The target is an NlpC/P60 domain-containing protein from Moraxellaceae.

Target sequence: MWDAIKYDADKYCCEHFLIDAYKHYTGIDISNKLLTSGFFSASNLRQFVPVIEPSQHTIVLFRDKGKAHVGLWIDGRVLHLEPQGVVWQPLDYIKRDFDRVVFYELSE

Starting antibody Fv, numbered sequentially along each chain: VH: EVQLVESGGGLVQPGGSLRLSCAASGFTSSGSIMHWVRQAPGKGLEWVAYINFRNGSTSYADSVKGRFTISADTSKNTAYLQMNSLRAEDTAVYYCARESFLVTLDKIKLRMYWGQGTLVTVSS VL: DIQMTQSPSSLSASVGDRVTITCRASQSTYSYYAWYQQKPGKAPKLLIYSASSSYSGVPSRFSGSRSGTDFTLTISSLQPEDFATYYCQQEDYSGIWTFGQGTKVEIK

Computed backbone of the complex, before any changes:
Amino acid sequence: MWDAIKYDADKYCCEHFLIDAYKHYTGIDISNKLLTSGFFSASNLRQFVPVIEPSQHTIVLFRDKGKAHVGLWIDGRVLHLEPQGVVWQPLDYIKRDFDRVVFYELSE
Amino acid sequence: EVQLVESGGGLVQPGGSLRLSCAASGFTSSGSIMHWVRQAPGKGLEWVAYINFRNGSTSYADSVKGRFTISADTSKNTAYLQMNSLRAEDTAVYYCARESFLVTLDKIKLRMYWGQGTLVTVSS
Amino acid sequence: DIQMTQSPSSLSASVGDRVTITCRASQSTYSYYAWYQQKPGKAPKLLIYSASSSYSGVPSRFSGSRSGTDFTLTISSLQPEDFATYYCQQEDYSGIWTFGQGTKVEIK
Repeated sequence: MWDAIKYDADKYCCEHFLIDAYKHYTGIDISNKLLTSGFFSASNLRQFVPVIEPSQHTIVLFRDKGKAHVGLWIDGRVLHLEPQGVVWQPLDYIKRDFDRVVFYELSE
Repeated sequence: EVQLVESGGGLVQPGGSLRLSCAASGFTSSGSIMHWVRQAPGKGLEWVAYINFRNGSTSYADSVKGRFTISADTSKNTAYLQMNSLRAEDTAVYYCARESFLVTLDKIKLRMYWGQGTLVTVSS
Repeated sequence: DIQMTQSPSSLSASVGDRVTITCRASQSTYSYYAWYQQKPGKAPKLLIYSASSSYSGVPSRFSGSRSGTDFTLTISSLQPEDFATYYCQQEDYSGIWTFGQGTKVEIK
């Protein structure tokens, strides 16, 4: 499944991978919560609860000026898609490239 | 055929310097973090430092911060540990460790590789 | 500052015995945890990663579990080749590793 995934900025990037990974680990399809109006819109984010500390399956949102990236918290590391492929890394390896990080969990 | 080969250990006087190398070969996946871990004679494992080959980021244990510098040559798949101002308590076998992972089907498969170690002895 | 307290520091057991080694983290976090085996004169070998996932080629008698800040390595039926020192390891969000003090297992 994931060994065939290729980054494509127009068709398949980090948010699409997040949706697929979240469904794999939790069984929950969040695509209709994230893709209907732009992943990082205020209305989409209201469907999630910000949390201070990550736990298993916490959604990790990285933000910079006009730039955002997402991943999934799995066993102490962030699982995410980069142009080079799927990566599983400690938070601070990724966080260094962004201004801030916010943790989200599904509210419903 | 994945191999990690440490080199550069030896006997050195206190206050001296050594440079350790950890050369990796046979890696086919995107795991890019290399760690140095040391073990003093008869003692447990102590983490020393890491370098992320992807972006050059580094971190150091408090016991070596300011004295040791880790670097990498990504074209050679090699990490280096420059050890300055060496002390008797730095005497240890130094291991390099590198992980890679393969994401197959629906699972993260971690692969963890360790070298055989290189002995550093700091003694007058 | 995360500390890993490993117990017991040593034990003697007979072939066939069930052996349990415990490691306690000083702080409750959703971090990465692993177990290593080391024989004299050899590099450490990974046994368990992500608290409970078996590393490739590790015999099924080795298992890991987590309850809160307590991490347990179990050897269900001790074999002569299991004479070794065992270390727990934690990785924090920065990718820094912390090892327990080690447990030396001796076969009677």

All structures and outcomes here are computed predictions, and none has been checked by experiment.

## Variant 1

What happens when the starting design, the first baseline, receives light-chain Y32A and G95R?

Predicted binding is greatly reduced, so the baseline stays. Light-chain Y32 lies against target R77 and W88, while G95 only grazes target P90 and Y93. Losing the ring or crowding in an arginine could each be responsible, but the variant cannot be placed reliably enough to tell.

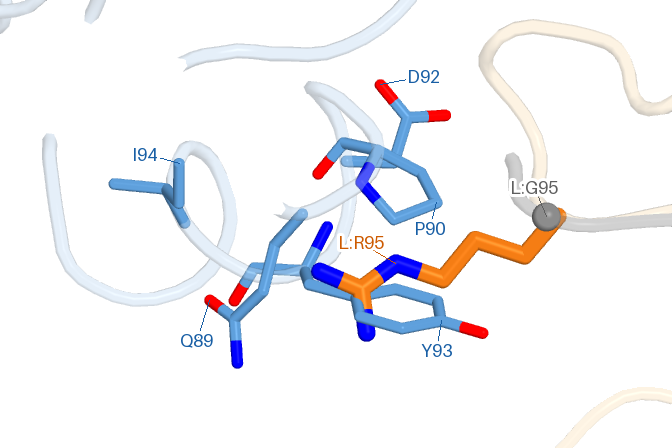
Light-chain G95R, overlaid on the earlier pose near target P90 and Y93, with old side chains gray, new ones orange and target residues blue. Throughout, dashed lines are the polar contacts of just the one model drawn; the text goes by what most predictions agree on, which may be fewer bonds.

## Variant 2

How do heavy-chain L105I and D106E, both in CDR-H3, compare?

Predicted binding is essentially unchanged, and neither is kept. Position 105 moves from the fringe of target M1, W2 and D3 to contact helical H24. Glutamate at 106 repeats aspartate's packing and backbone hydrogen bond there, suggesting a tolerant stretch of loop.

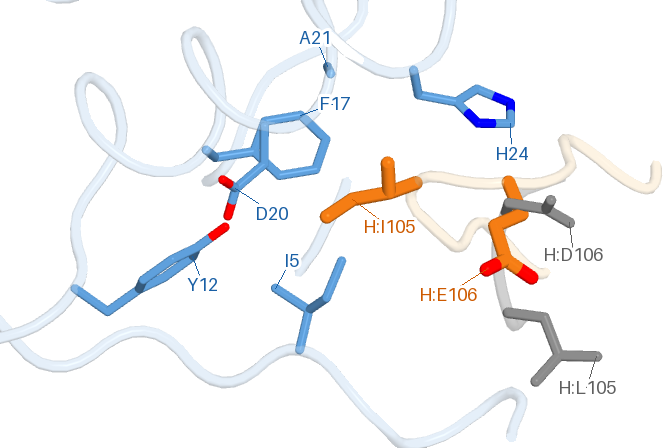
Heavy-chain L105I and D106E near target F17, A21 and H24, with the old binder overlaid on the new pose.

## Variant 3

What do heavy-chain N52Y and R54K do in CDR-H2?

The variant is predicted to bind more tightly and becomes the baseline. Where asparagine hardly reaches the target, tyrosine hydrogen-bonds to target Q89 and rests against Y93. Lysine preserves arginine's salt bridge with target E82. The longer aromatic side chain plausibly helps, though the mutations are not tested separately.

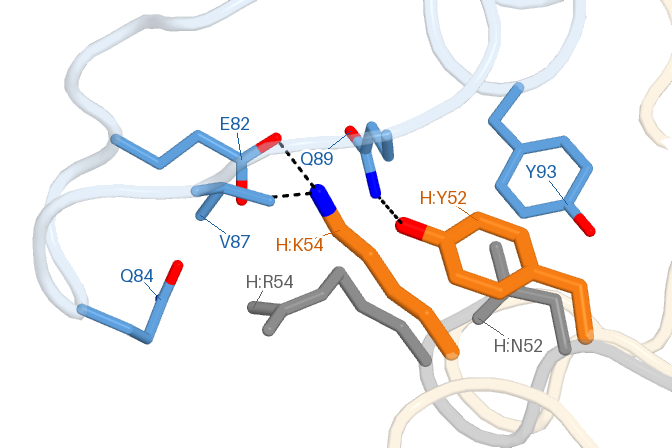
Heavy-chain N52Y and R54K beside target E82, Q89 and Y93.

## Variant 4

How does heavy-chain F101T fare with light-chain Y93S?

It scores below the baseline and is dropped. In CDR-H3, threonine keeps phenylalanine's contact with target W88 but loses V87. In CDR-L3, serine retains the backbone hydrogen bonds to target L91 and D92, but gives up tyrosine's hydrogen bond to E53 and its packing against P54 and W73.

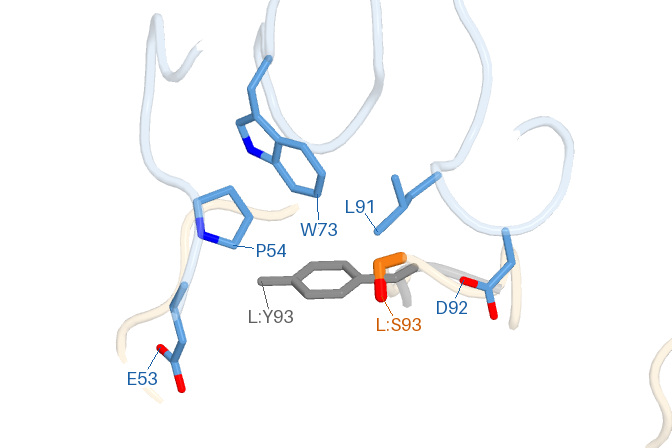
Light-chain Y93S among target E53, P54, W73, L91 and D92.

## Variant 5

What about heavy-chain F101N with light-chain Y93D?

Predicted binding is reduced, and the baseline stands. Asparagine only brushes target R77 and W88. Aspartate keeps the backbone bonds to target L91 and D92 but loses the ring's contacts, and its charge may sit poorly near target E53.

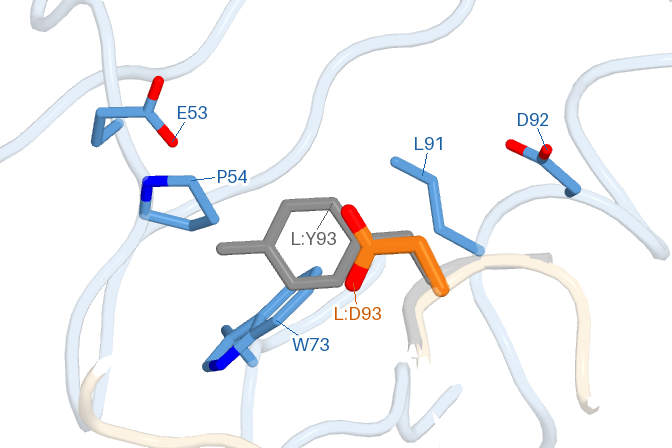
Light-chain Y93D near target E53, W73 and D92.

## Variant 6

What follows from heavy-chain I108Q and light-chain G95F?

The pair is predicted to destabilize the complex severely and is discarded. Heavy-chain I108 covers target L79 and W88, a hydrophobic patch that may suit glutamine poorly. Light-chain G95, near target P90, again gains bulk. With no dependable pose, the cause remains uncertain.

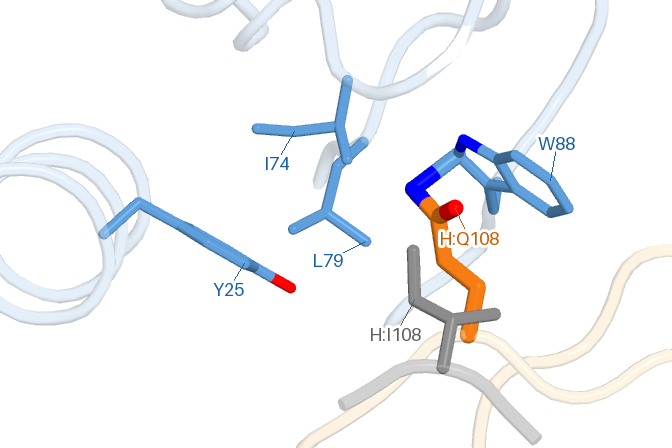
Heavy-chain I108Q near target L79 and W88.

## Variant 7

How do heavy-chain F101Y and L102F affect the complex?

The variant scores about level with the baseline and is not adopted. Tyrosine stays against target W88 and bonds to its backbone but loses V87, perhaps an even trade. Position 102 goes from skimming target D3 to making no consistent contact.

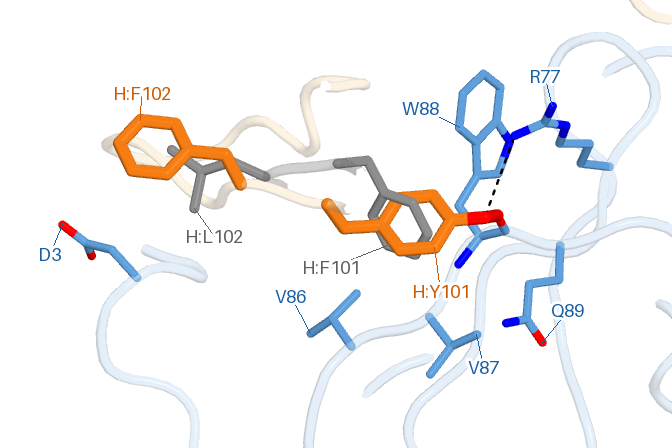
Heavy-chain F101Y and L102F near target D3, V87 and W88.

## Variant 8

What is the effect of heavy-chain F101L with light-chain Y30I?

This variant is predicted to bind more weakly and is set aside. Leucine preserves contact with target V87 and W88. In CDR-L1, isoleucine touches target S55 and W73 but lacks tyrosine's Q56 contact and backbone hydrogen bond to W73, making it the likelier cause.

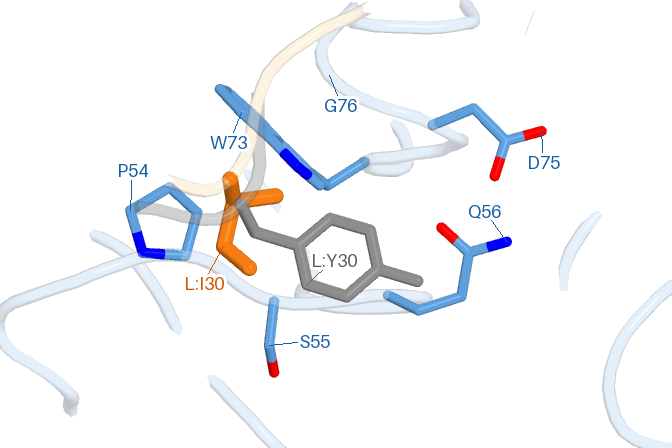
Light-chain Y30I beside target S55, Q56 and W73.

## Variant 9

Where do heavy-chain V103K and light-chain Y93V leave the design?

It scores below the baseline, which is retained. Lysine gives up valine's hydrophobic contacts with target W2, L79 and V86 and its backbone bond to D3. Valine at light-chain 93 keeps target W73 and the backbone bonds, but loses E53, P54 and packing against L91. Either loss could matter.

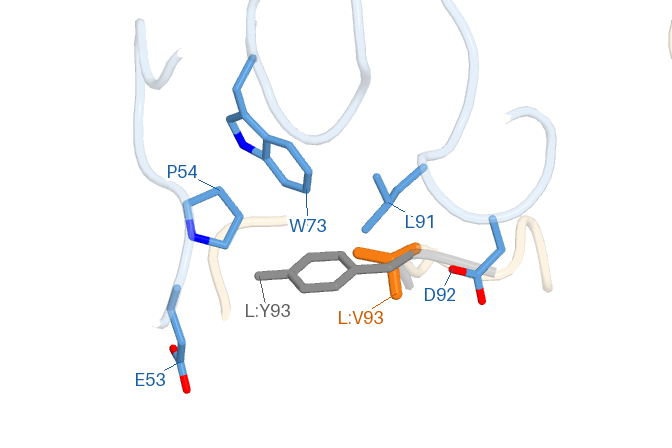
Light-chain Y93V among target E53, P54, W73 and L91.

## Variant 10

What comes of light-chain Y30V and S94F?

Predicted binding falls sharply, so neither is carried forward. Valine touches target W73 but loses the backbone bond to it, along with S55 and Q56. Phenylalanine, like serine, lies against target D92, an acidic neighbor that may disfavor a large nonpolar ring.

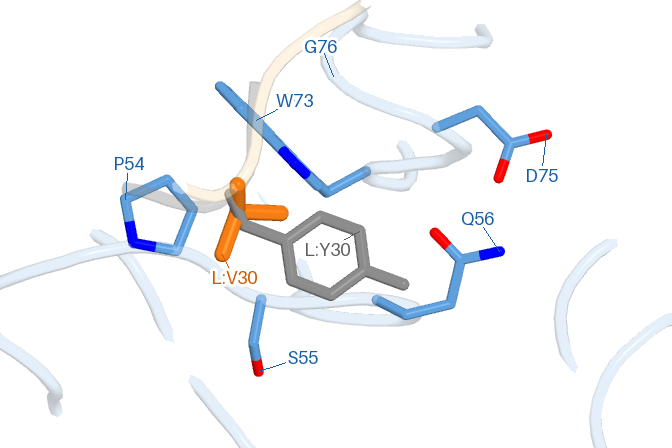
Light-chain Y30V near target S55, Q56 and W73.

## Variant 11

How do heavy-chain N55I and F101Q perform together?

Predicted binding is improved, and this becomes the baseline. Position 55, previously without a stable contact, now just reaches target R96. Glutamine loses target V87 but lies along W88 and hydrogen-bonds to its backbone. That bond may help, but tyrosine makes it in variant 7 without a gain, so the contacts do not fully explain the result.

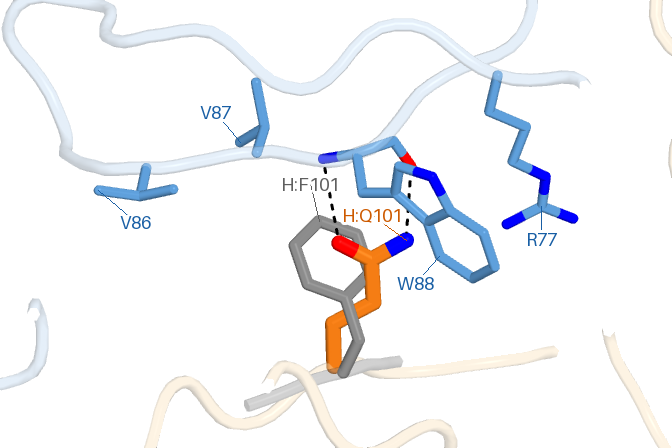
Heavy-chain F101Q beside target V87 and W88.

## Variant 12

What changes with heavy-chain S57Y and light-chain Y30H?

Predicted binding holds steady, and the baseline remains. Heavy-chain 57 exchanges a hydrogen bond to target R96 for packing against it. Histidine trades target Q56 for P54 while keeping S55 and the backbone bond to W73, which may be why it is tolerated.

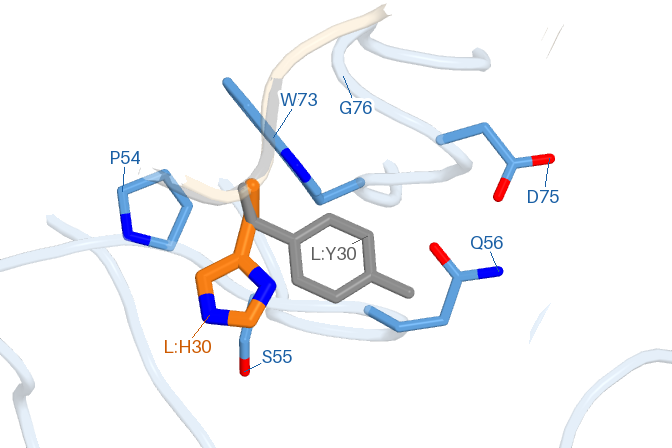
Light-chain Y30H beside target P54, S55 and W73.

## Variant 13

What results from heavy-chain Y52H and L105M?

The variant scores about the same and is not kept. Methionine, replacing a leucine that scarcely meets target M1, nestles among W2, I5, F17, D20 and A21, with backbone bonding to H24 and Y25. Histidine keeps target Y93 but loses the Q89 bond, and heavy-chain K54 loses its salt bridge. Gains and losses may cancel.

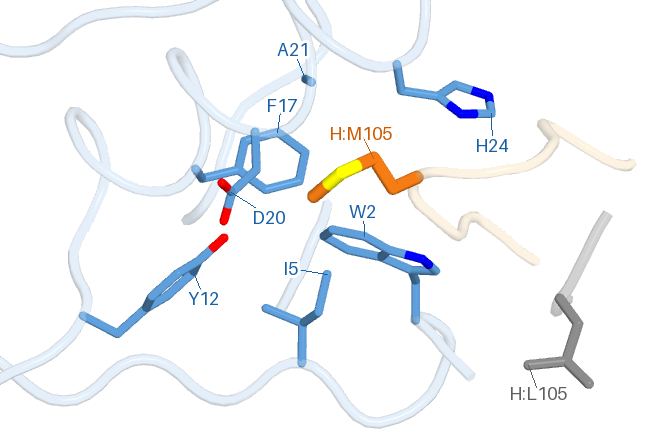
Heavy-chain L105M among target W2, I5, F17 and A21, with the old binder overlaid on the new pose.

## Variant 14

How does heavy-chain Y52K fare alongside heavy-chain D106N?

The variant is predicted to bind much more weakly and is dropped. Lysine still touches target Y93 but bonds to the D92 backbone instead of Q89, while asparagine draws closer to target H24. Heavy-chain K54 loses its salt bridge, and light-chain Y30 loses its bond to target W73. These wider changes suggest a disturbed fit, perhaps from placing another positive charge near heavy-chain K54.

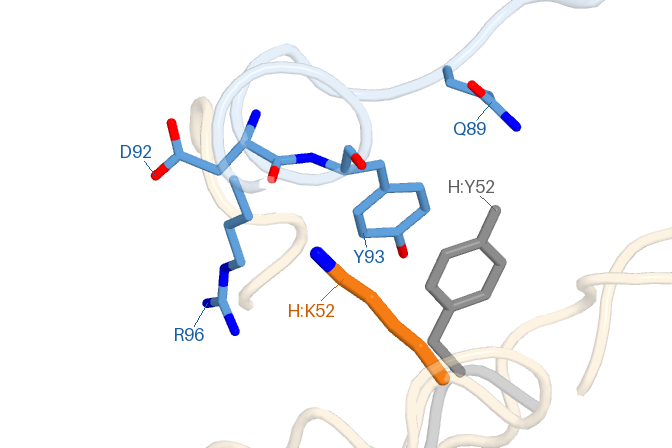
Heavy-chain Y52K near target Q89, D92, Y93 and R96.

## Variant 15

What do heavy-chain I33V and Y50F do?

Predicted binding is about unchanged, leaving the baseline in place. Both positions, in CDR-H1 and CDR-H2, still press against target Y93. Phenylalanine lacks the hydroxyl that bonds to target R96, so nonpolar contact appears to be the more important role.

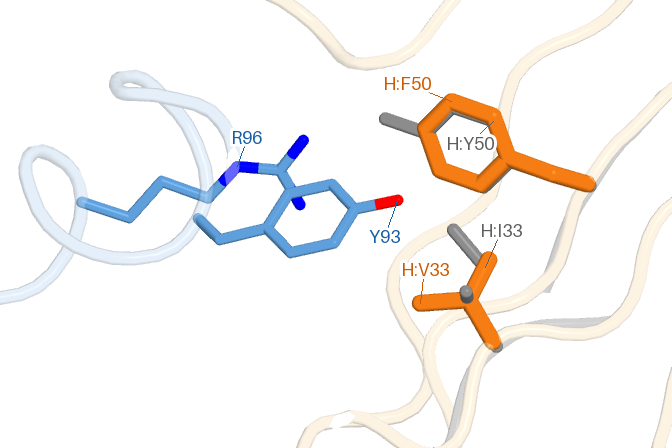
Heavy-chain I33V and Y50F beside target Y93 and R96.

## Variant 16

What happens with heavy-chain L105Q and light-chain Y30N?

The variant scores on a par with the baseline and is not adopted. Glutamine moves closer to target M1 and forms a backbone bond with W2. Asparagine loses target Q56, keeps S55 and the W73 bond, and hydrogen-bonds to the P54 backbone, suggesting that a ring is optional here.

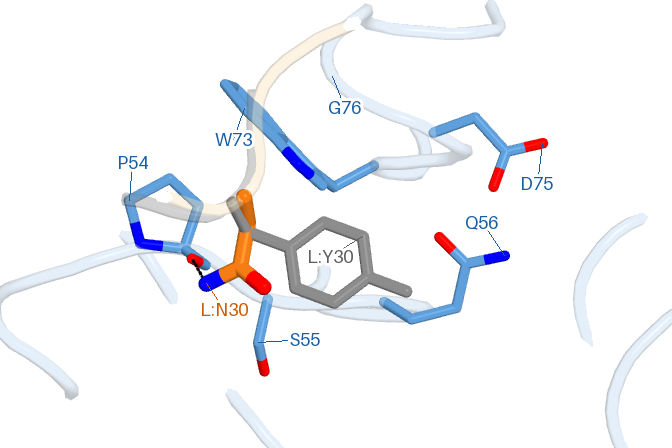
Light-chain Y30N beside target P54, S55 and W73.

## What the target wants

The best design is variant 11, carrying heavy-chain N52Y, R54K, N55I and F101Q. It is predicted to bind more tightly than the start, with a moderately confident interface.

Final sequences: VH: EVQLVESGGGLVQPGGSLRLSCAASGFTSSGSIMHWVRQAPGKGLEWVAYIYFKIGSTSYADSVKGRFTISADTSKNTAYLQMNSLRAEDTAVYYCARESQLVTLDKIKLRMYWGQGTLVTVSS VL: DIQMTQSPSSLSASVGDRVTITCRASQSTYSYYAWYQQKPGKAPKLLIYSASSSYSGVPSRFSGSRSGTDFTLTISSLQPEDFATYYCQQEDYSGIWTFGQGTKVEIK

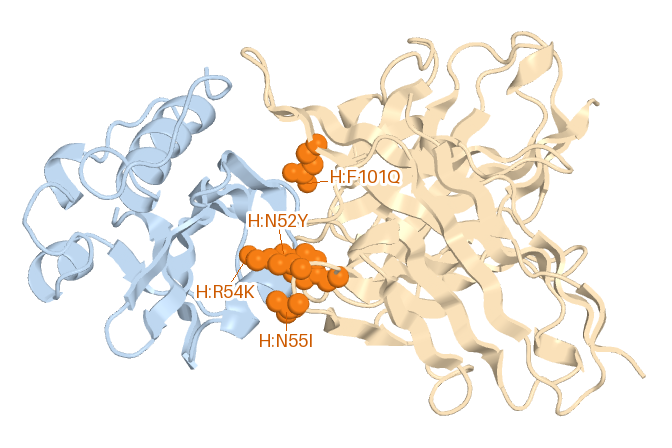
The final complex, with the target pale blue, the binder pale orange and side chains that differ from the start as orange spheres.

Because the mutations come in pairs, preferences at single positions are inferences. The predictions favor covering the target's W88 region with hydrophobic heavy-chain V103 and I108 and aromatic light-chain Y32, while heavy-chain Q101 reaches the W88 backbone. Around target Y93, they favor nonpolar contact from heavy-chain 33 and 50, plus a tyrosine at 52 that also bonds to target Q89.

Light-chain 93 appears to need its large ring against target P54, W73 and L91. Light-chain 30 accepts tyrosine, histidine or asparagine, all of which preserve the bond to target W73. The modelled charge pairs are heavy-chain K54 with target E82, and heavy-chain E99 and light-chain E91 with target R77, although these glutamates are never varied. Heavy-chain 105 tolerates several side chains.

The predictions argue against bulk at light-chain 94 or 95, isoleucine or valine at light-chain 30, shrinking light-chain 32 or 93, lysine at heavy-chain 52 or 103, and glutamine at heavy-chain 108.